Interviewer: An arginine sits in a loop at one edge of this site on the molecular chaperone DnaJ from Neisseria, beside a helix rich in arginine and lysine. Here are the two chains.

DnaJ target: MTIDGLLEYWARWATARDDGGLGYGSSRLNVLMGGGVACGSGNNLPYGIDGDAVAMTVNNYIARQRPVMAAIIKQEYLHGGSQTIKAQRVSQQCGVMVSAQNYRVTLHRAVKKMQLHPEIAMLLQKLS

Starting minibinder: SSKLIEEAEDYFEKAVKNGGKGLEEAVKFFLNIAKQNENDPAVFFTAVNSAADILEGHDKTELIEFLKKYLDHKNQDIRDFVKVILKEVQ

Computed backbone of the complex, before any changes:
């Protein structure tokens, strides 16, 4: 599984919980969105893998990051819009100016940092 | 410009993978970029955010001392940014 696929899986899980990805449970949004098969990368987890545990690992990692970085990951994978609009939303949420360029650079680095983090790297390997 | 972007990504990756000397070199690189571009908010913010990102979980003294020098900067956006980052890392 790619890091983008893992983040899209987390995003579907977070959307299904109807709380922005920081809680537990399920929701009818997952049913309406086709259970992840019709959503984005289409990555299904291998047999015997606990999908809630996978999503919780990603969710907890994102929650531990710096506020701006966490907000950018959440904005990119949970919401739509132009990159300019996304940067404006993050700026408003975090109370600090975030340019579209800063948004792009931070997102790229956040994804790379996550991919290199030992716990996430192990998870990506298990899900291959 | 594209060489600088490539160099910045190399420093960032080394800092994340290795820590130690790689971390020190990357922090100095990004803070030097911020200093050289202290009147370009977009570049300054990106460079400071890069240093702060790699310093997650590490000693932030050098970053804090650097940022304190900009609390009286002529540009309000830079002053406001520096205050937010200092609150976050202290």

How do they meet?

Designer: Every structure and binding outcome here is computed, not measured. That arginine is the target's Arg66, met by binder helices 3 and 5, while binder helix 1 lies against the target's Arg109, Lys112, Lys113 and Leu116. Each design mutates the template, meaning the best binder so far, and is compared with it.

Interviewer: Is Asn49→Tyr + Glu88→Gln a gain-of-affinity change?

Designer: No, predicted affinity falls sharply, and no reliable pose emerges. In the template, Asn49 hydrogen-bonds to target Arg66 and Asn102, and Glu88 forms a salt bridge with Arg66. Tyrosine may be too bulky and glutamine lacks the charge, so either could be responsible.

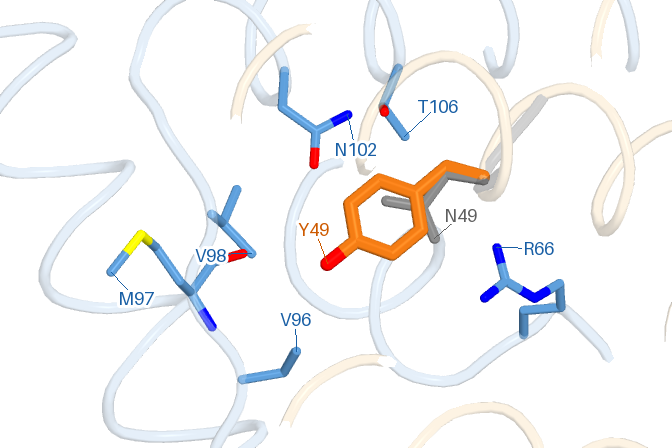
Asn49→Tyr, overlaid on the template's pose near target Arg66, Asn102 and Thr106, with the old side chain gray, the new one orange and target residues blue. Dashes in these pictures mark polar contacts in a single prediction; the text goes by what most predictions agree on, which may be fewer bonds.

Interviewer: Can Glu7→Lys be regarded as beneficial for engaging the target?

Designer: No, it is predicted to be detrimental. Neither side chain makes a lasting target contact from this helix 1 position, yet the binder shifts. Its Val16 and Lys17 leave target Leu116, while its Phe45 gains target Gln101, Asn102 and Val105. Added positive charge may suit this basic site poorly, though no direct contact shows that.

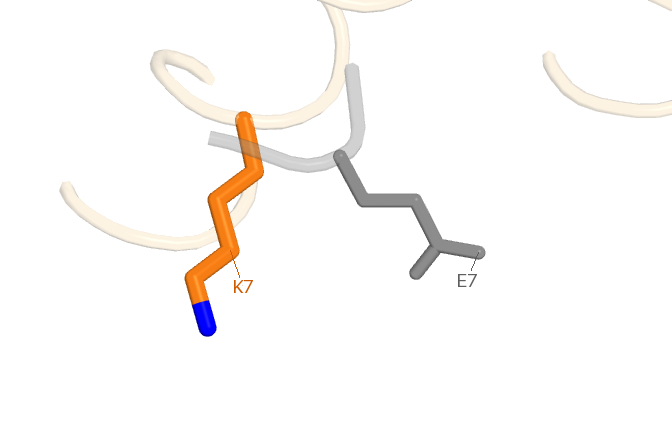
Glu7→Lys, with the old binder overlaid on the new pose and no target residue close enough to draw.

Interviewer: Does Asn49→Asp + Ser50→Asp favour binding or disfavour it?

Designer: It strongly disfavours it in the model, leaving the placement uncertain. These helix 3 neighbours hydrogen-bond to the target, Asn49 to Arg66 and Asn102, Ser50 to Arg109. Acids near arginines sound attractive, but adjacent carboxylates may repel each other and be costly to bury.

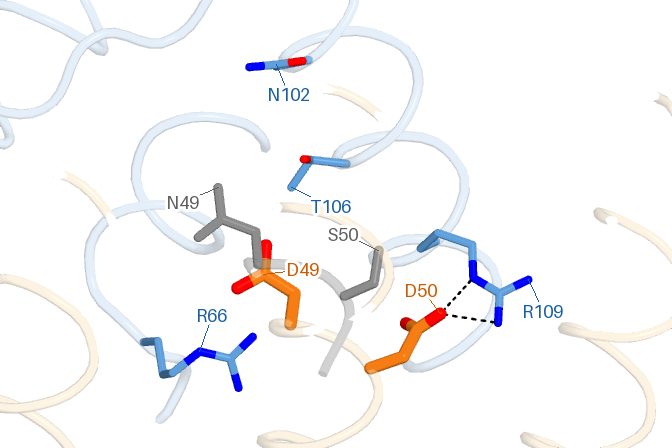
Asn49→Asp + Ser50→Asp, with target Arg66, Asn102, Thr106 and Arg109.

Interviewer: Would Glu9→Arg + Val16→Ala tighten or loosen the grip?

Designer: Loosen it greatly, the prediction says, with no dependable pose. Glu9 pairs with target Arg109 and Lys112, and Val16 rests against target Lys113 and Leu116. Helix 1 probably suffers twice, through charge reversal and lost nonpolar surface.

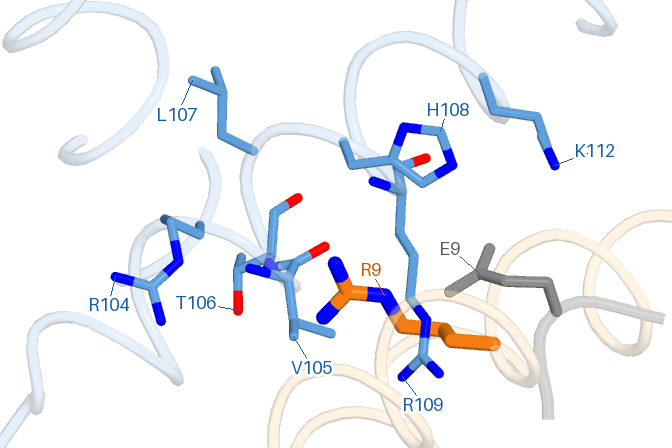
Glu9→Arg, overlaid on the template's pose near target His108, Arg109 and Lys112.

Interviewer: Does Val16→Asp + Glu88→Val raise affinity?

Designer: No, computed affinity drops steeply, and the complex is unresolved. Aspartate puts a charge where valine touches target Leu116, while valine at 88 cannot form a salt bridge with target Arg66. Both look like mismatches.

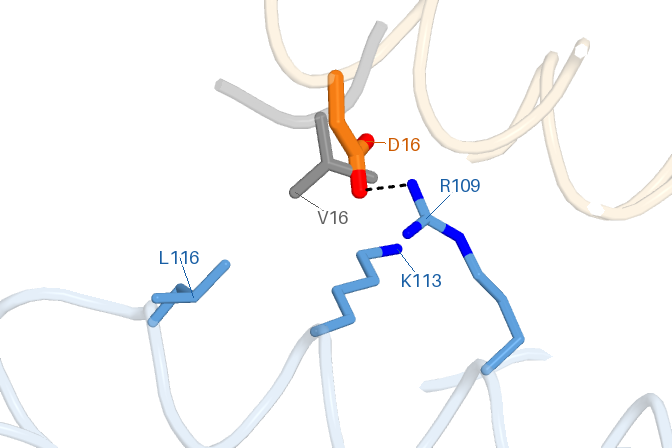
Val16→Asp, with target Arg109, Lys113 and Leu116.

Interviewer: Is Glu9→Lys + Asp53→Leu beneficial?

Designer: No, it is predicted to be very detrimental, without a trustworthy pose. Glu9's salt bridges are at stake again, along with the one from helix 3's Asp53 to target Arg66. Removing two acids from a surface facing so much positive charge plausibly explains it.

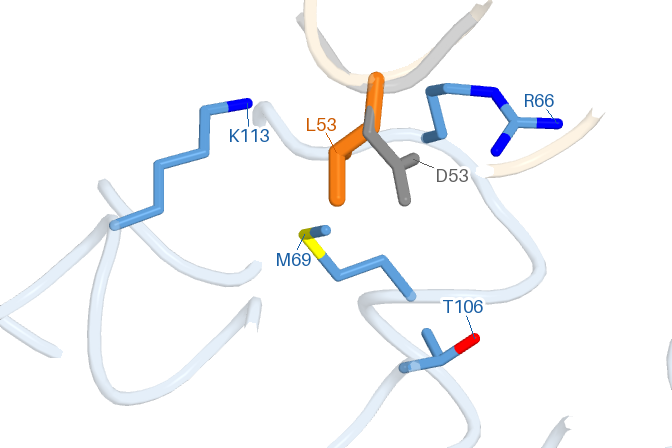
Asp53→Leu, overlaid on the template's pose near target Arg66, Met69, Thr106 and Lys113.

Interviewer: Does Glu88→Gln alone favour binding or disfavour it?

Designer: It heavily disfavours modelled binding, and the pose becomes unreliable. Glu88, on helix 5, lies against target Arg66 and Pro67. Glutamine has nearly the same shape, so I infer that the charge pairing with Arg66 matters. This mutation could by itself account for the loss seen alongside Asn49→Tyr.

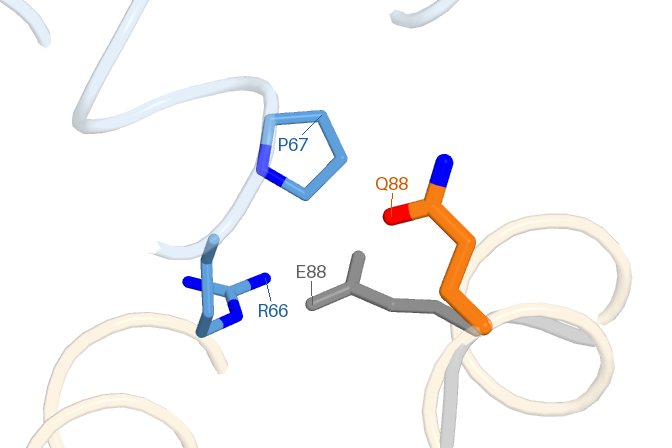
Glu88→Gln, overlaid on the template's pose beside target Arg66 and Pro67.

Interviewer: Would Ala42→Glu + Phe45→Met tighten or loosen the grip?

Designer: Tighten it, by prediction, and this becomes the template. On helix 3, Ala42 only grazes target Ser99, and Phe45 lies on target Met97. In the shifted pose, Glu42 brushes target Gln101 and Val105, and Met45 settles against those two and Asn102. Binder Asp53 gains a salt bridge to target Lys113, though binder Val16 and Lys17 lose their packing on target Leu116. Flexible methionine may fit this helix face better, but neither mutation is isolated.

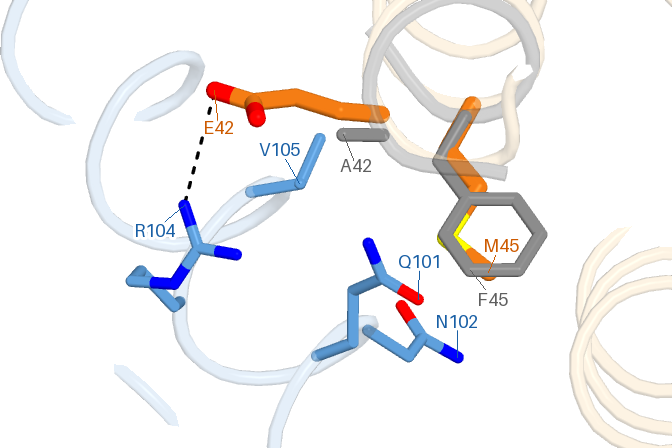
Ala42→Glu + Phe45→Met, with the old binder overlaid on the new pose near target Gln101, Asn102, Arg104 and Val105.

Interviewer: Is Ile85→Glu + Lys87→Val a gain-of-affinity change?

Designer: No, expected affinity is far lower, with no clear placement. Lys87 hydrogen-bonds to the backbone of target Cys94 and leans on target Val96, and valine cannot make that bond. Ile85 hardly reaches target Arg66, so a charge there may instead disturb the binder's own packing.

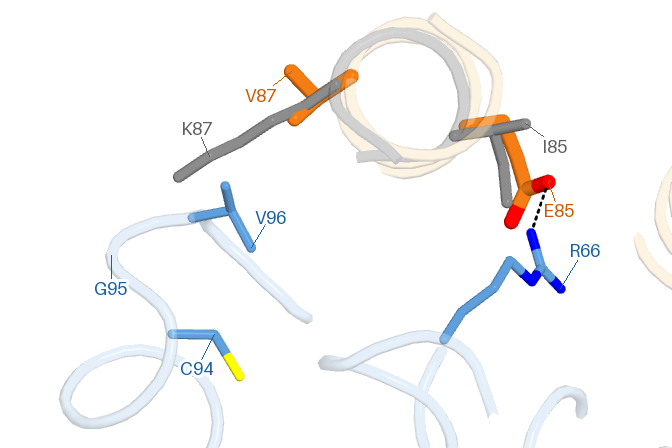
Ile85→Glu + Lys87→Val, with target Arg66, Cys94, Gly95 and Val96.

Interviewer: Can Ala52→Tyr + Phe81→His be regarded as beneficial?

Designer: No, the model finds it severely detrimental and cannot settle on a pose. Ala52 just touches target Arg66, where a ring may not fit. Phe81 packs against target Asn102, and histidine offers a smaller, more polar surface.

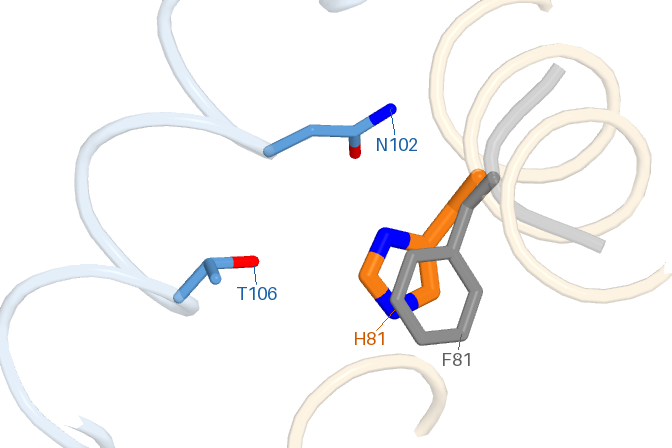
Phe81→His, with target Asn102 and Thr106.

Interviewer: Does Asp53→His + Lys87→Glu favour binding or disfavour it?

Designer: It disfavours predicted binding, and the binder moves. Asp53 forms salt bridges with target Arg66, Arg109 and Lys113, whereas histidine merely rests on target Lys112. Glu87 gives up the target's Cys94 and Val96 for a faint touch on Arg66. Losing an acid so centrally placed seems costly, though both mutations may contribute.

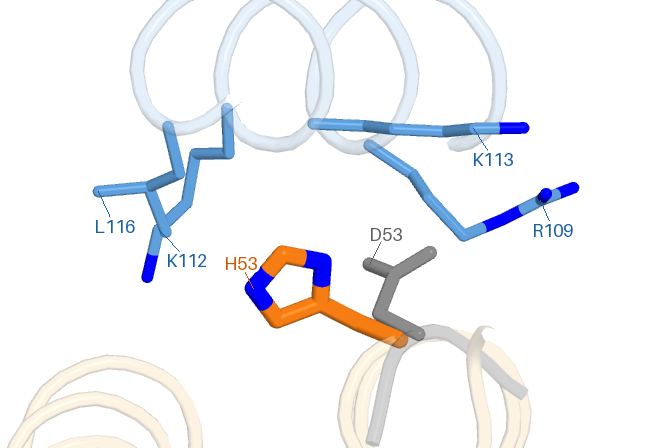
Asp53→His, with the old binder overlaid on the new pose near target Arg109, Lys112, Lys113 and Leu116.

Interviewer: Would Glu9→Arg + Pro41→Asn tighten or loosen the grip?

Designer: Loosen it considerably in the model, leaving no credible pose. In this template Glu9 hydrogen-bonds to target His108, and Pro41 skims target Gln101. Arginine would face a basic helix, while replacing proline could alter the shape of binder helix 3.

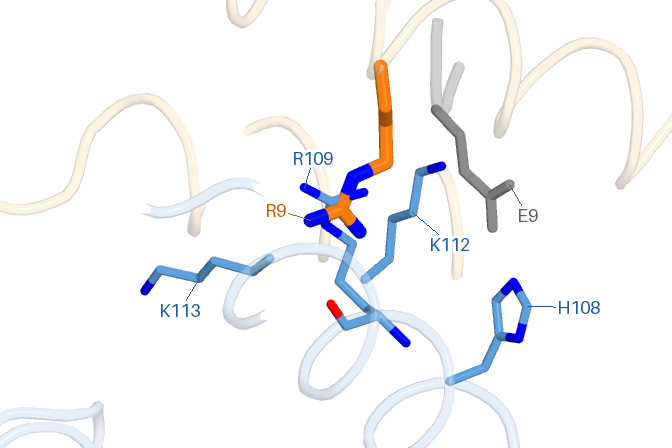
Glu9→Arg, overlaid on the template's pose near target His108, Arg109, Lys112 and Lys113.

Interviewer: Is Ser50→Ile a gain-of-affinity substitution?

Designer: Yes, predicted affinity improves greatly, and the template takes it on. Serine now scarcely reaches target Arg109, whereas isoleucine packs against it. Arginine has a hydrocarbon stem beneath its charged tip, and a nonpolar side chain can probably cover that while leaving the tip free for nearby acids.

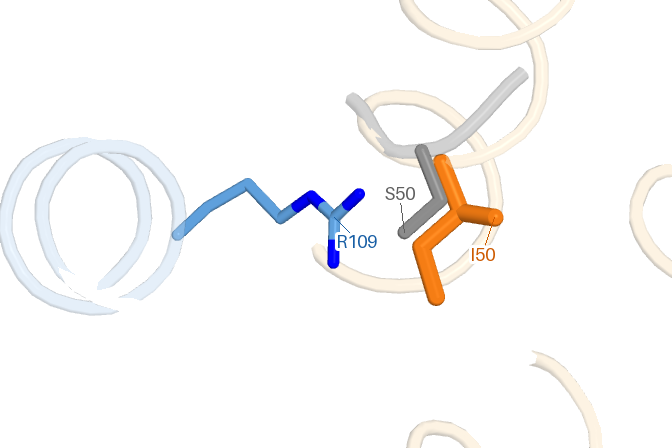
Ser50→Ile, beside target Arg109.

Interviewer: Is Asn49→Arg + Val84→Asn beneficial?

Designer: No, it is computed to be highly detrimental, with the pose left in doubt. Asn49 sits between target Arg66 and Arg109, an unpromising place for another positive charge. Val84 packs with target Val68 and Val96, a nonpolar patch that asparagine should suit poorly.

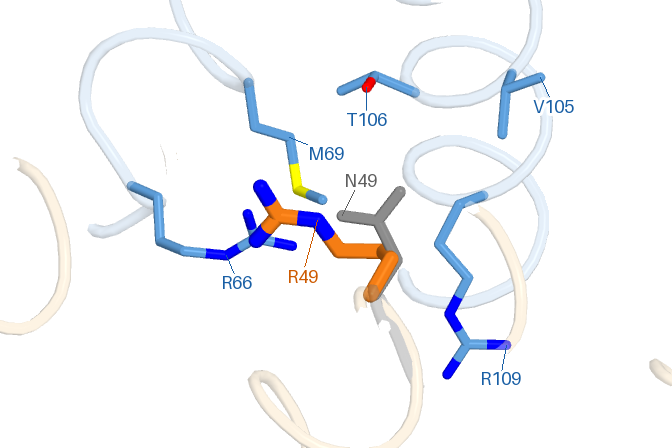
Asn49→Arg, overlaid on the template's pose near target Arg66, Thr106 and Arg109.

Interviewer: Does Ser1→Met + Ala15→Tyr favour binding or disfavour it?

Designer: It favours it, according to the prediction, and both mutations join the template. Ser1 has no stable contact, but methionine reaches from the binder's tip to target Arg104, Val105 and His108. Binder Glu9 and Phe12 also gain packing on target Arg109, while binder Lys87 loses its bond to target Cys94. Position 15 stays off the target with either side chain. Met1 is the visible explanation, but Tyr15 could help indirectly.

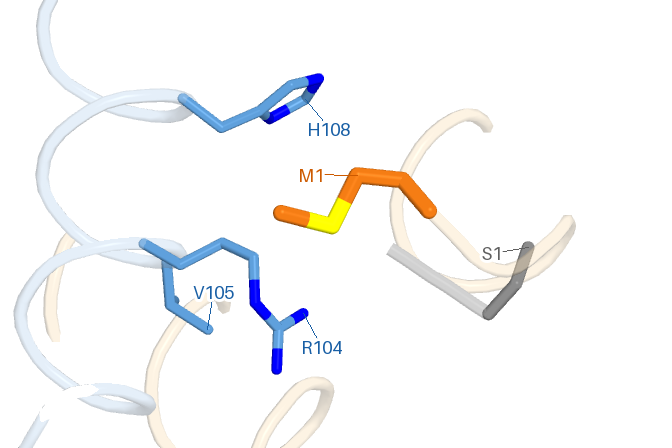
Ser1→Met, with the old binder overlaid on the new pose near target Arg104, Val105 and His108.

Interviewer: Would Phe12→Ile + Glu88→Asp tighten or loosen the grip?

Designer: Loosen it, the model suggests. Phe12 packs against target Arg109 and Leu116, which isoleucine only brushes, and binder Met1 slips off target Val105 and His108. Asp88 keeps glutamate's contacts, including the salt bridge to target Arg66 and a backbone hydrogen bond to target Val68. That points toward the lost ring, without proving it.

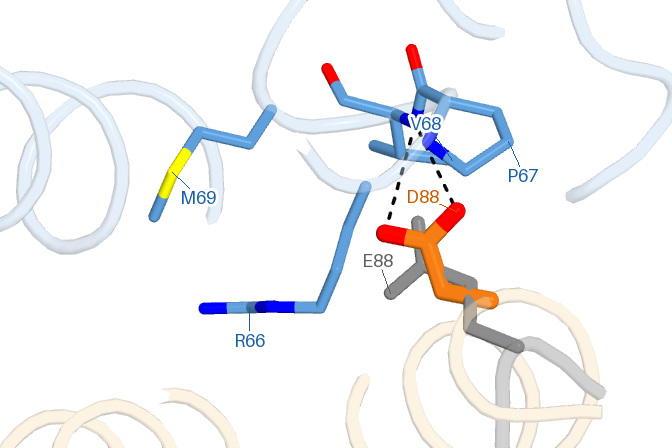
Glu88→Asp, with target Arg66, Pro67, Val68 and Met69.

Interviewer: Does Met1→Asn + Glu88→Lys raise affinity?

Designer: No, modelled affinity plunges, and no convincing pose remains. Asparagine is short and polar for methionine's place on target Val105 and His108, and lysine sets a positive charge beside target Arg66, where repulsion is likely.

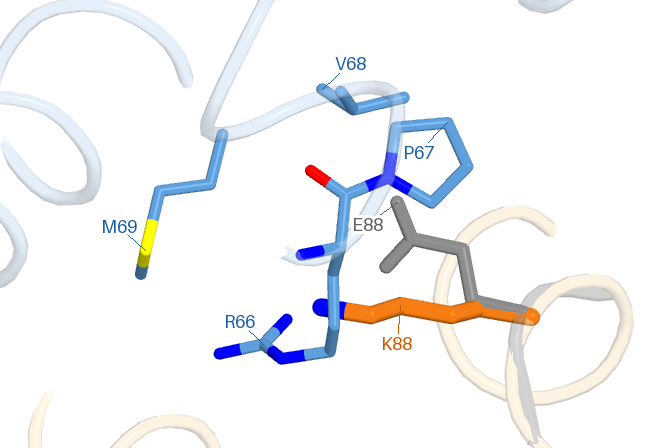
Glu88→Lys, overlaid on the template's pose near target Arg66, Pro67, Val68 and Met69.

Interviewer: Can Glu56→Asp + Glu88→Ile be regarded as beneficial?

Designer: No, it is predicted to be deeply detrimental, and the placement is unclear. Glu56, in a binder loop, pairs with target Lys113, and aspartate keeps the charge with less reach. Isoleucine removes the acid facing target Arg66, which I suspect matters more, given Glu88→Gln.

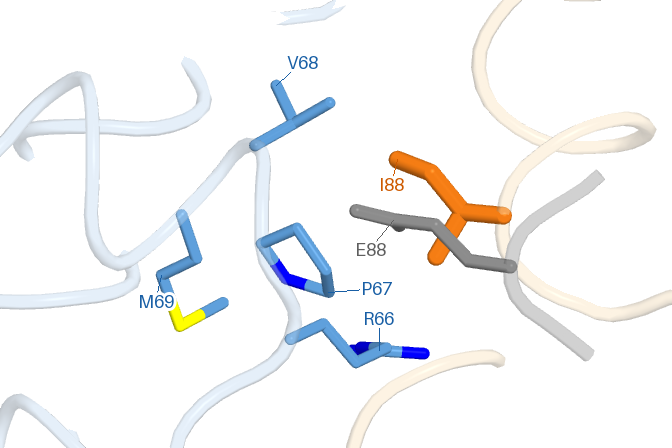
Glu88→Ile, with target Arg66, Pro67, Val68 and Met69.

Interviewer: Does Val16→Lys + Asp77→Glu favour binding or disfavour it?

Designer: It disfavours computed binding. Glu77 gains a hydrogen bond to target Ser99, which aspartate only grazes, but Lys16 loses valine's light touch on target Leu116. Binder Glu6 also loses its bonds to target His108 and Lys112. Extra positive charge may unsettle helix 1, though the mutations cannot be separated.

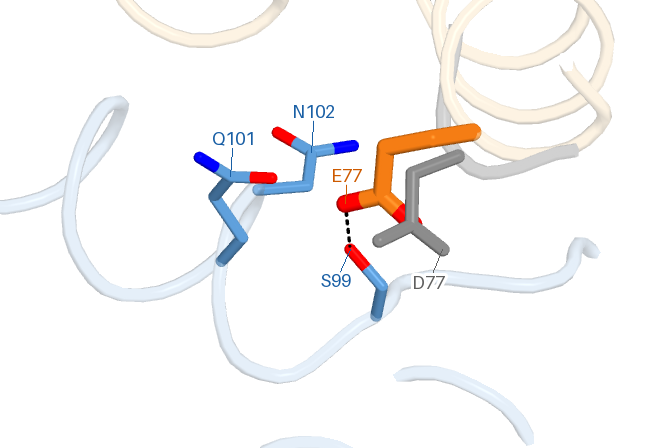
Asp77→Glu, with target Ser99, Gln101 and Asn102.

Interviewer: Which design comes out best overall?

Designer: The one carrying Ser1→Met + Ala15→Tyr + Ala42→Glu + Phe45→Met + Ser50→Ile. It has a confidently modelled interface and is predicted to bind far better than the start.

Its sequence: MSKLIEEAEDYFEKYVKNGGKGLEEAVKFFLNIAKQNENDPEVFMTAVNIAADILEGHDKTELIEFLKKYLDHKNQDIRDFVKVILKEVQ

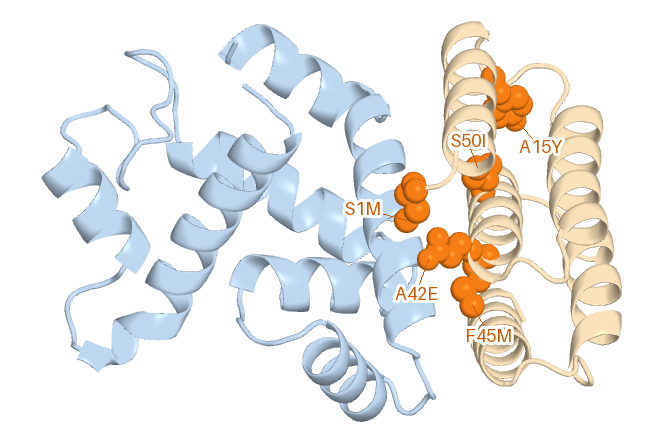
The whole final complex, with the target pale blue, the binder pale orange and side chains that differ from the start as orange spheres.

Interviewer: What does this target want from a binder?

Designer: The predictions favour acids facing its basic residues. The clearest case is binder Glu88 at target Arg66, where aspartate keeps the contacts but every design without an acid loses its pose. Binder Asp53 pairs with target Arg66, Arg109 and Lys113, supported by Glu6, Glu9, Glu42 and Glu56 along the basic helix, and compact, neutral Asn49 hydrogen-bonds to target Arg66 and Thr106.

They also favour nonpolar packing between those charges, above all binder Ile50 on target Arg109. Binder Phe12 covers target Arg109 and Leu116, Met1 and Met45 meet target Val105, and Val84 lies on target Val68 and Val96.

They argue against losing the acid at 88 or adding positive charge to helix 1. With less certainty, since those mutations come in pairs, they discourage replacing Asp53, putting bulky residues at 49 or 52, placing acids at both 49 and 50, and making the packing positions polar.